A nanobody against a fungal C2 domain

How does a binder grip a surface made largely of small polar side chains? The target, a C2 domain-containing protein from Mucorales, offers a face of beta strands rich in threonine and asparagine, with a few charges and some hydrophobic surface at Val15 and Ile125. Polar groups there must give up water to meet a binder, so the fit has to repay that cost.

Target sequence: MFHSAPAGTLNVTLVEGKNLHGEDLVGKNDPYVELWLNKDYKQRSETVQDNNNPVWNKTFTFQINQGSSEHKLYFKVCDKDKVGEDKIGDGHLNISEVFKNQELDTWGDLPAKMGLSSHGKLHFIISFTPSM

Starting nanobody: QVQLVESGGGLVQPGGSLRLSCVDSRSLSDVVLMNWYRQAPGKERELVAALFNFGKTIYADSVKGRFTISRDNAKNTVYLQMRDLKPEDTAVYYCNLEYVGGTGDDPWGQGTQVTVSS

Predicted structure:
């Protein structure tokens, strides 16, 4: 029913964001993305200044231990231009199929409160390189 | 020390073609993502094309159908074949390779200038 991940390297390419906006829906953001499988080991992107459709095209790698149950990629988009924490949105993707098919090309949504609209979406291309 | 060298740029007339090359001292066998970027005067550096090690490609809308990214693993070389060049393609073109386990902090190379005469 639950299958353990094989050991290897998970390659997460954060390609771009689309229509990123915070609660006020006004102005351009300086977005960056934090992403993690485990909240104790977050990685983050560069900030793209003054752009609600940023292109990062950056690959982040995560080591996967044999038998890992970490089957979700979590992500949070923040606006750098404000003092303190200014979250644009967050979300997650189920990535379990990448351990079988070795690749996944998908968009991750940033749902708004009440689930009625969106704070945008992130394009991920994910691959898995098994270790021996 | 990482050393990445772009070449193949030059002056070309509109409608012309060029083939850019990118050679790194490291093997392409450990590369996850092969990228071409460009930077025109007064503009931010922008992604032009990307090739994943499993064959997926991404192209900027402005170059779709005109540019083709490819590689030759035997020569450790990544290519950008540019056709139907336009004045707006004038820029310095940079190659960028992302390796398994890499941080992506590699410095940019010198790039190769492409100039399309109007």
């Amino acid at each position: 029913m639950f299958h353990s991940a094989p050991a290897g390297t998970l390659n997460v390419t954060l390609v771009e964001g689309k229509n990123l906006h915070g609660e006020d829906l006004v102005g351009k953001n300086d977005p960056y993305v934090e992403l993690w499988l485990n909240k104790d080991y977050k990685q983050r992107s560069e900030t793209v200044q003054d752009n609600n459709n940023p292109v990062w095209n950056k690959t982040f790698t995560f080591q996967i231990n044999q038998g890992s149950s970490e089957h979700k990629l979590y992500f949070k988009v923040c606006d750098k231009d404000k003092v303190g924490e200014d979250k644009i949105g967050d979300g997650h993707l189920n990535i379990s199929e990448v351990f079988k098919n070795q690749e996944l090309d998908t968009w991750g949504d940033l749902p708004a409160k009440m689930g009625l609209s969106s704070h945008g979406k992130l394009h991920f291309i994910i691959s898995f390189t098994p270790s021996m | 020390q990482v050393q990445l060298v772009e070449s193949g740029g030059g002056l070309v007339q509109p409608g012309g073609s060029l083939r850019l090359s990118c050679v790194d001292s490291r093997s392409l066998s450990d590369v996850v993502l092969m990228n071409w970027y460009r930077q025109a005067p007064g503009k931010e550096r922008e992604l032009v094309a990307a090739l994943f090690n499993f064959g997926k490609t991404i192209y900027a809308d402005s170059v779709k159908g005109r540019f083709t990214i490819s590689r030759d693993n035997a020569k450790n070389t990544v290519y950008l074949q540019m056709r139907d060049l336009k004045p707006e393609d004038t820029a310095v073109y940079y190659c960028n390779l992302e390796y398994v386990g890499g941080t992506g902090d590699d410095p940019w190379g010198q790039g190769t200038q492409v100039t399309v005469s109007s």

Residues are numbered sequentially along each chain, not by an antibody scheme. Nothing here is measured: all structures and outcomes are computed predictions. Each variant adds one substitution to the best design so far and is compared with it.

1. Does changing Leu33 to Tyr in the binder's CDR1 compromise predicted binding? Yes, severely. Leucine only grazes the target's Thr13, Asn57 and Thr59, and with tyrosine the nanobody cannot be placed reliably. The ring may be too large for that space. The starting design stays.

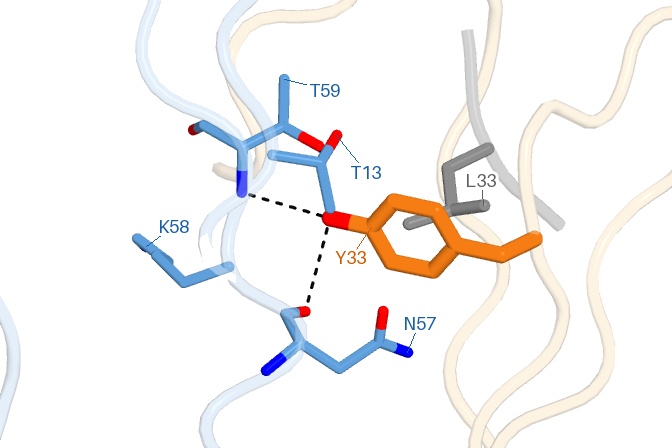
Leu33 to Tyr near target Thr13, Asn57, Lys58 and Thr59, with the old side chain gray, the new one orange and target residues blue. In every panel, a dashed line is a polar contact in that particular model; only those that persist from model to model count as bonds in the text.

2. How does the Glu98 to Lys variant, in CDR3, rank against the best design so far in predicted binding? Above it. Glutamate lies against target Lys58 and Thr59 and hydrogen bonds to the Thr59 side chain and backbone, whereas lysine simply rests on Thr59. Elsewhere, binder Val100 reaches target Thr129 and the backbone of binder Gly102 bonds to target Thr61, while binder Leu47 leaves target Val55. The gain may come from how the loop settles, since the contacts at 98 do not explain it. Lys98 is carried forward.

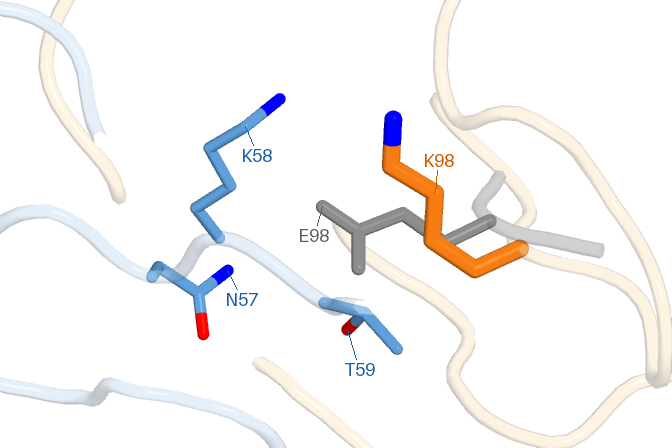
Glu98 to Lys, with target Asn57, Lys58 and Thr59.

3. Does Val100 to Thr, in CDR3, bring about stronger predicted binding? No, it weakens greatly. Valine sits against target Thr9 and Thr129, while threonine only brushes these and Asn11. The two side chains are similar in shape, which suggests that a hydroxyl is a poor replacement for a methyl here. Val100 stays.

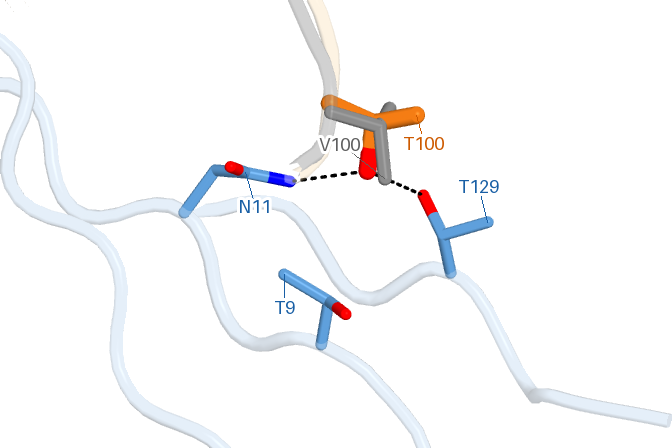
Val100 to Thr, with target Thr9, Asn11 and Thr129.

4. Is binding expected to suffer from Lys56 to Arg in CDR2? Yes, badly. Lysine forms a salt bridge with target Asp105 and also leans on target Ile125. Arginine keeps the bridge and lies against Asp105 but loses Ile125, so positive charge alone appears insufficient. Lys56 stays.

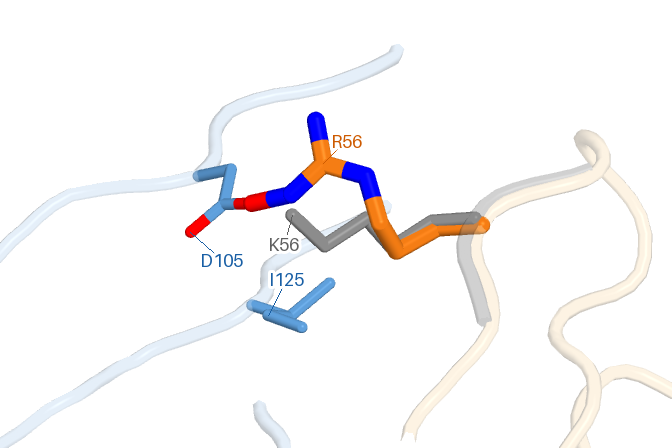
Lys56 to Arg, with target Asp105 and Ile125.

5. Where does the binder's Val100 to Gln variant rank in modelled binding? Far below the best design so far. Valine's contacts with target Thr9 and Thr129 give way to a complex with no trustworthy arrangement. Like threonine, glutamine puts a polar group where a compact hydrocarbon seems preferred, and it is dropped.

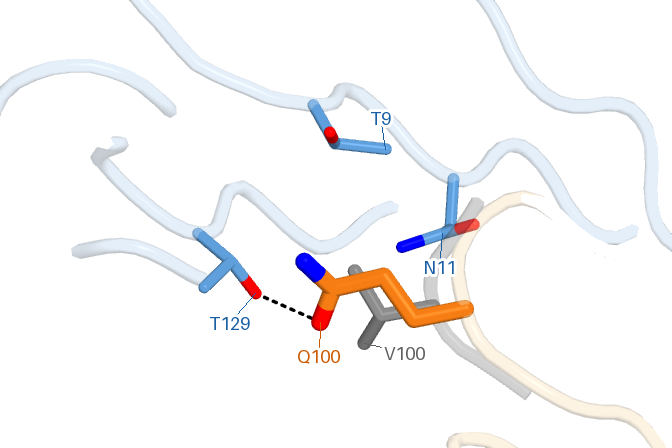
Val100 to Gln, with target Thr9, Asn11 and Thr129.

6. Does the binder's Leu33 to Arg substitution strengthen predicted binding? No, it becomes much weaker. Leucine lightly touches target Thr13, Asn57 and Thr59, but with arginine no dependable binding position emerges. A long, charged side chain probably finds neither room nor an acidic partner among these neutral residues. Leu33 stays.

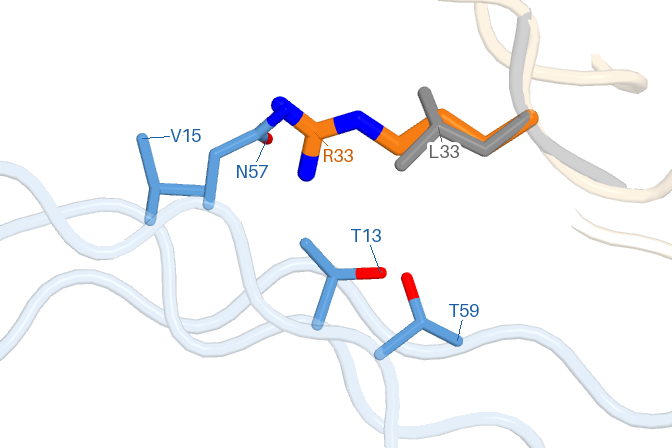
Leu33 to Arg, with the variant laid onto the earlier design's pose and target Thr13, Val15, Asn57 and Thr59 drawn.

7. Does Ile58 to Met, in CDR2, compromise modelled binding? Yes, heavily. Isoleucine covers the target's hydrophobic Val15 and Ile125, and with methionine the docking becomes uncertain. Both are nonpolar, so the patch may favor isoleucine's branched, less flexible shape. Ile58 stays.

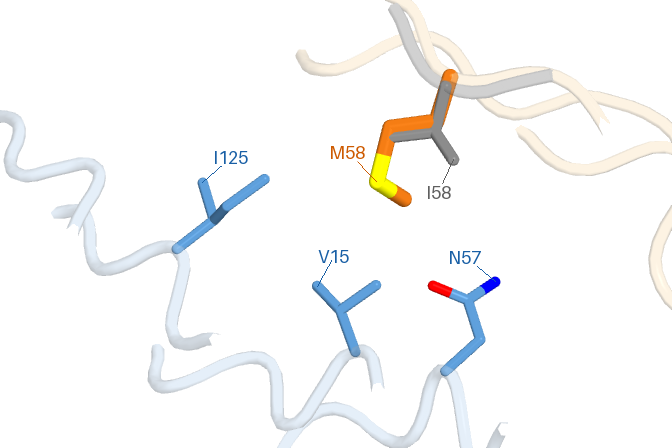
Ile58 to Met, with target Val15, Asn57 and Ile125.

8. How does the binder's Leu33 to Tyr substitution rank in predicted binding now that Lys98 is present? Far below the best design so far. In place of leucine's faint contacts, tyrosine hydrogen bonds to target Thr13 and presses against Thr13 and Ile125, but the nanobody shifts. Binder Tyr37 gains packing with target Asn57, and the binder's own Asp105 forms a salt bridge with target Lys58. Meanwhile binder Leu47, Lys56 and Ile58 lose their hold on target Asn57, Ile125 and Val15, respectively. Making room for the ring seems to cost more than it earns, and Leu33 stays.

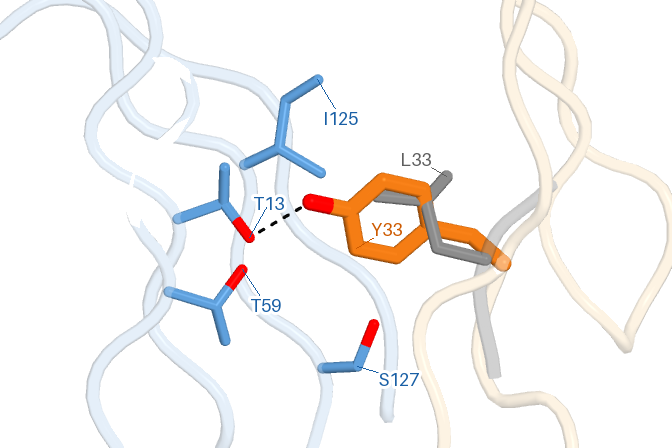
Leu33 to Tyr, with the old binder laid onto the new pose and target Thr13, Thr59, Ile125 and Ser127 drawn.

9. Is stronger binding expected from Val32 to Ser in CDR1? No, far weaker binding is. Valine nestles against target Asn11, while the serine variant has no clear placement. Serine is smaller and more polar, and probably cannot supply the same close fit. Val32 stays.

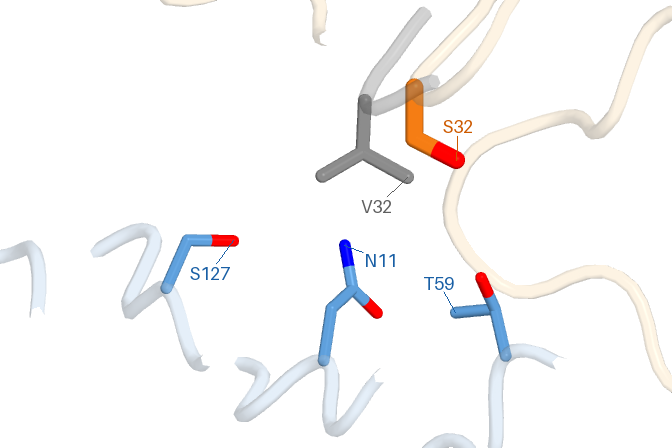
Val32 to Ser, with target Asn11, Thr59 and Ser127.

10. Does the binder's Lys56 to Ser substitution harm predicted binding? Yes, greatly. Lysine engages both Asp105 and Ile125 of the target, and with serine no convincing complex forms. Serine has no charge for the former and probably too little reach for the latter. Lys56 stays.

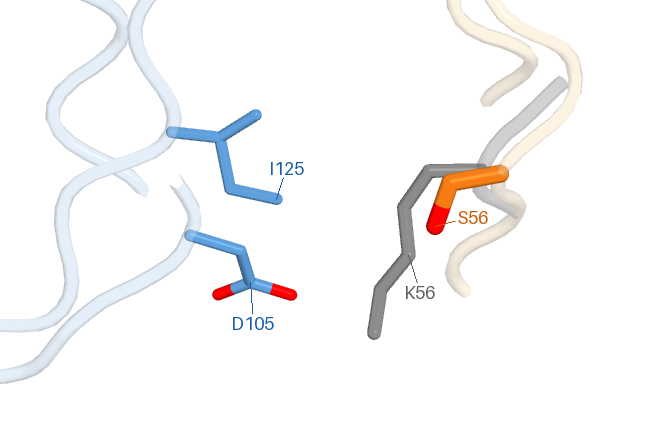
Lys56 to Ser, with the variant laid onto the earlier design's pose and target Asp105 and Ile125 drawn.

11. Where does the binder's Lys98 to Gln variant stand in predicted binding? Above the best design so far. Lysine only rests on target Thr59, but glutamine hydrogen bonds to that side chain and to the backbone of target Asn57 and Thr59. A neutral amide can both donate and accept, which plausibly suits this strand better than glutamate or lysine does. Binder Val32 gains contact with target Thr59, binder Lys56 closes against target Asp105, and the backbone of binder Gly101 bonds to target Thr61. In exchange, binder Phe54 leaves target Ile125, and binder Val100 loosens from target Thr9 and Thr129. Gln98 is carried forward.

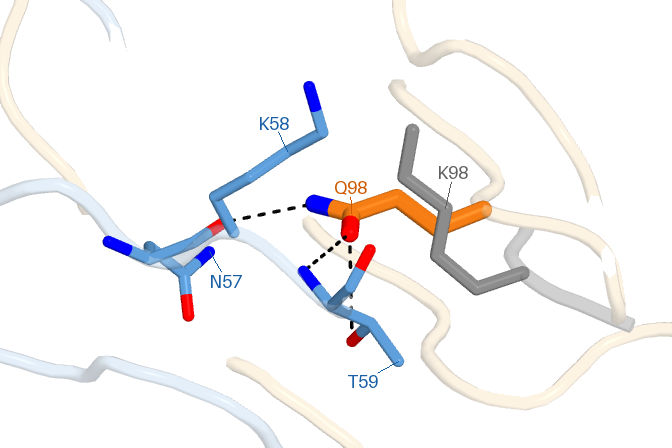
Lys98 to Gln, with target Asn57, Lys58 and Thr59.

12. Does Asn35 to Glu, at the end of CDR1, yield stronger modelled binding? No, it falls sharply. Asparagine hydrogen bonds to target Asn57, and with glutamate the binder's position is left unresolved. A longer side chain with a charge to bury is likely a poor match for that neutral amide. Asn35 stays.

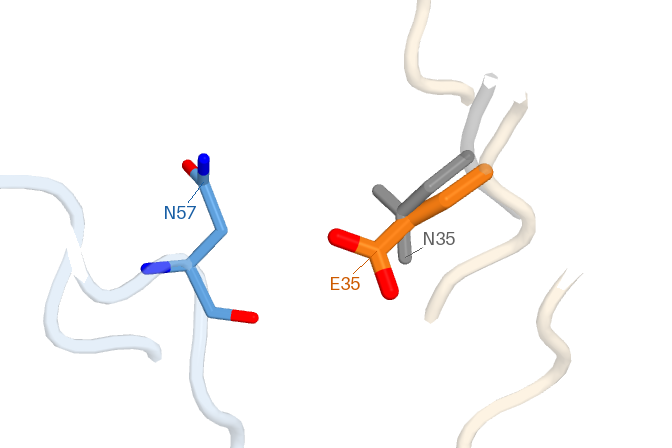
Asn35 to Glu, with target Asn57.

13. Does the binder's Leu33 to Asn substitution compromise predicted binding? No, it is about the same. Asparagine turns leucine's glancing contacts into hydrogen bonds with target Thr13 and Thr59. Binder Leu47, Phe54 and Gln98 gain packing with target Val55, Ile125 and Thr59, respectively, but binder Lys56 sits less snugly on target Asp105 and binder Gly101 loses its bond to target Thr61. Set beside tyrosine and arginine, this suggests that size matters more than polarity here. With no clear gain, Leu33 stays.

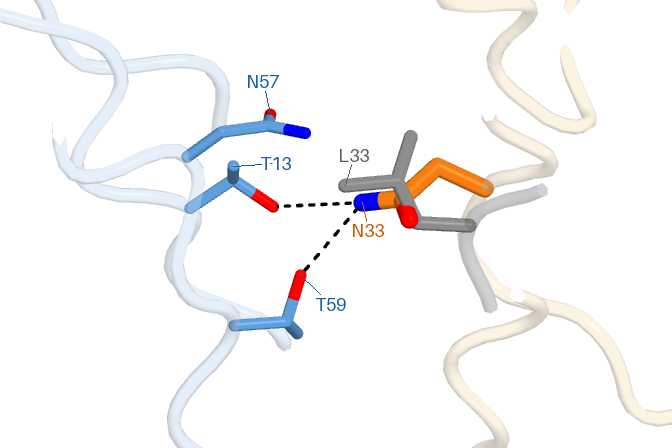
Leu33 to Asn, with target Thr13, Asn57 and Thr59.

14. How does the binder's Val100 to Lys variant rank in computed binding? Far below the best design so far. Valine now only skims target Thr9, Asn11 and Thr61, yet lysine keeps no lasting contact at all, and the neighboring Gly101 loses its bond to Thr61. Valine may help shape the loop in a way that the more polar replacements cannot. It stays.

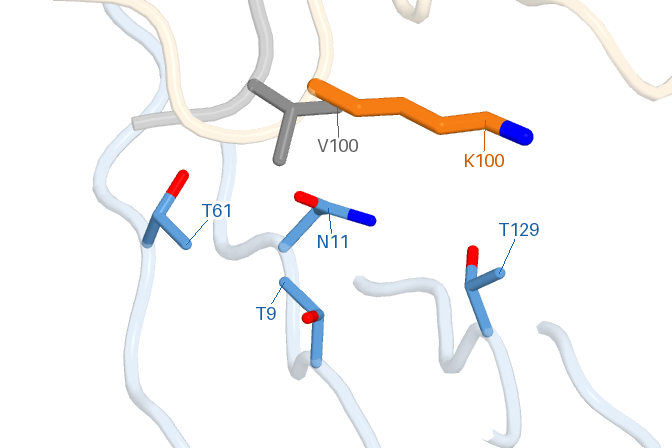
Val100 to Lys, with target Thr9, Asn11, Thr61 and Thr129.

15. Does the binder's Lys56 to Ser substitution improve predicted binding with Gln98 in place? No, it weakens greatly. Serine gives up lysine's salt bridge and packing at target Asp105 and Ile125 and makes no stable contact of its own. Binder Phe54 and Val100 regain target Ile125 and Thr9, but binder Val32 and Gly101 lose target Thr59 and Thr61. The rearrangement apparently cannot make up for the missing lysine, which stays.

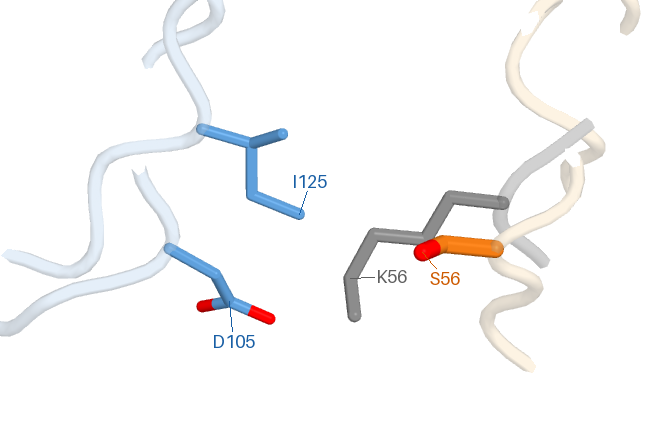
Lys56 to Ser, with target Asp105 and Ile125.

16. Is binding predicted to suffer from Phe54 to Tyr in CDR2? Yes, severely. Phenylalanine lies against target Glu103 and Ser127, and the tyrosine variant cannot be positioned with confidence. The added hydroxyl may crowd the site or lack a partner, though the contacts do not settle this. Phe54 stays.

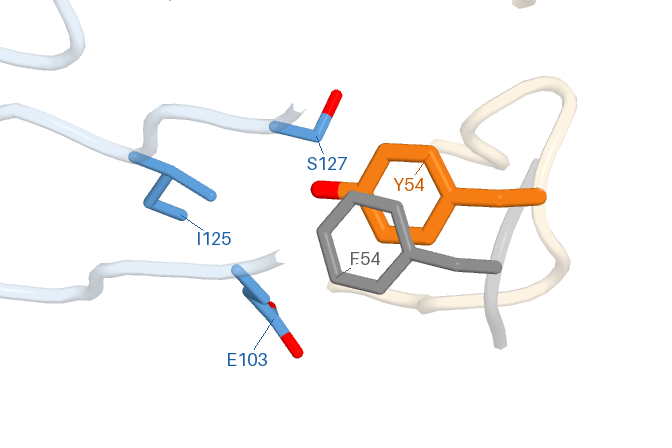
Phe54 to Tyr, with target Glu103, Ile125 and Ser127.

17. Where does the binder's Lys56 to Tyr variant rank in expected binding? Far below the best design so far. Tyrosine keeps contact with target Ile125 but replaces the salt bridge to target Asp105 with a hydrogen bond. Arginine keeps the bridge without Ile125, and serine keeps neither, so the position seems to need both together. Lys56 stays.

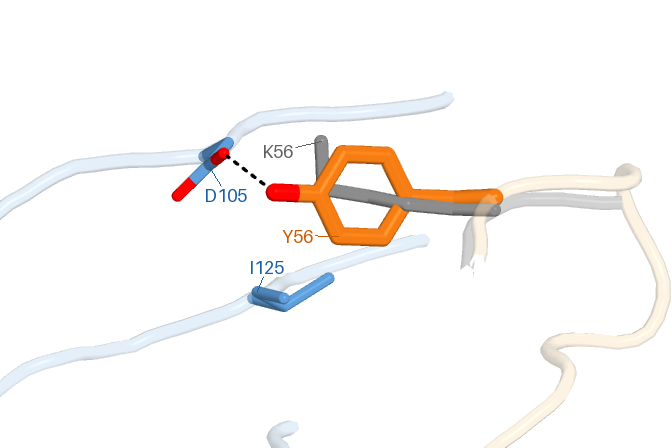
Lys56 to Tyr, with target Asp105 and Ile125.

18. Does Gly101 to Ser, in CDR3, bring about stronger predicted binding? No, it weakens. Glycine's backbone hydrogen bonds to target Thr61, whereas serine has no persistent contact with the target. The Asn33 variant loses the same bond without an overall penalty, so glycine's freedom to bend may also matter. Gly101 stays.

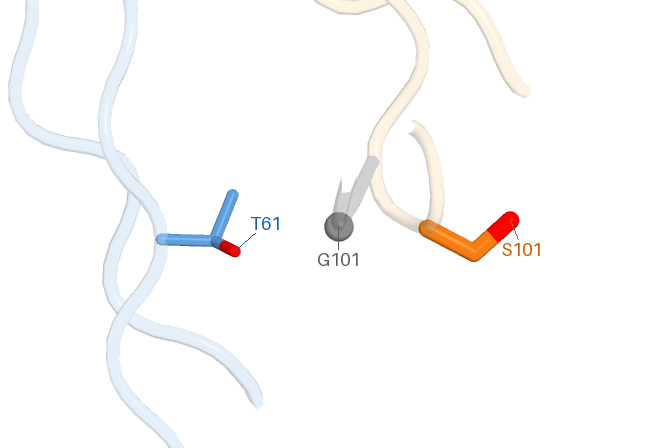
Gly101 to Ser, with target Thr61.

The best design overall is variant 11, which differs from the start only by Glu98 to Gln, reached by way of lysine. It is predicted to bind far better than the starting nanobody, and its modelled interface is moderately confident.

Final nanobody: QVQLVESGGGLVQPGGSLRLSCVDSRSLSDVVLMNWYRQAPGKERELVAALFNFGKTIYADSVKGRFTISRDNAKNTVYLQMRDLKPEDTAVYYCNLQYVGGTGDDPWGQGTQVTVSS

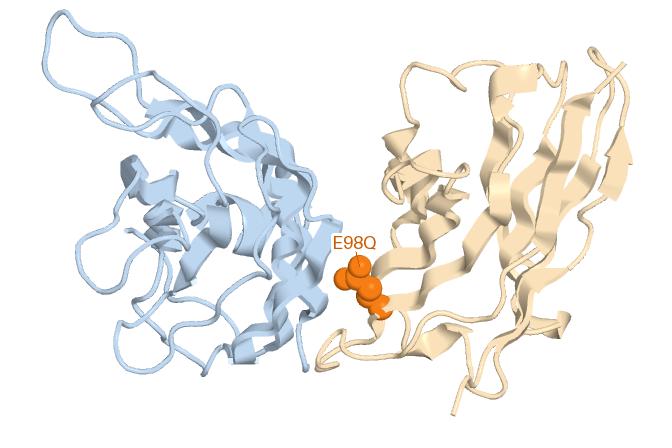
The whole final complex, with the target pale blue, the binder pale orange and Gln98, the side chain that differs from the start, as orange spheres.

What does this target want from a binder? Along its Asn57 to Thr61 strand, the predictions favor neutral hydrogen bonding partners. Binder Gln98 meets Thr59 and the strand's backbone, binder Asn35 and Tyr37 meet Asn57, and the backbones of binder Thr103 and Gly101 meet Lys58 and Thr61.

Around target Thr13, Val15 and Ile125, the modelled interface rests on binder Phe52 and Ile58, with Phe54 beside target Glu103 and Ser127 and Leu47 against target Asn57. Tyr37, Leu47, Phe52 and Thr103 are never varied, so their roles are inferred from contacts alone. The predictions favor lysine at binder position 56, offering a charge to target Asp105 and a hydrocarbon stem to Ile125. They also favor compact valines at 32 and 100, glycine at 101, and a modest side chain, leucine or asparagine, at 33.

The predictions argue against bulk at binder position 33, glutamate at 35, a charge at 98 in place of the amide, and polar replacements for the valines. Even conservative substitutions fare poorly at 54, 56 and 58. The binder's Asp105 remains close to the like charge of target Glu46, a possible weakness that no variant tests.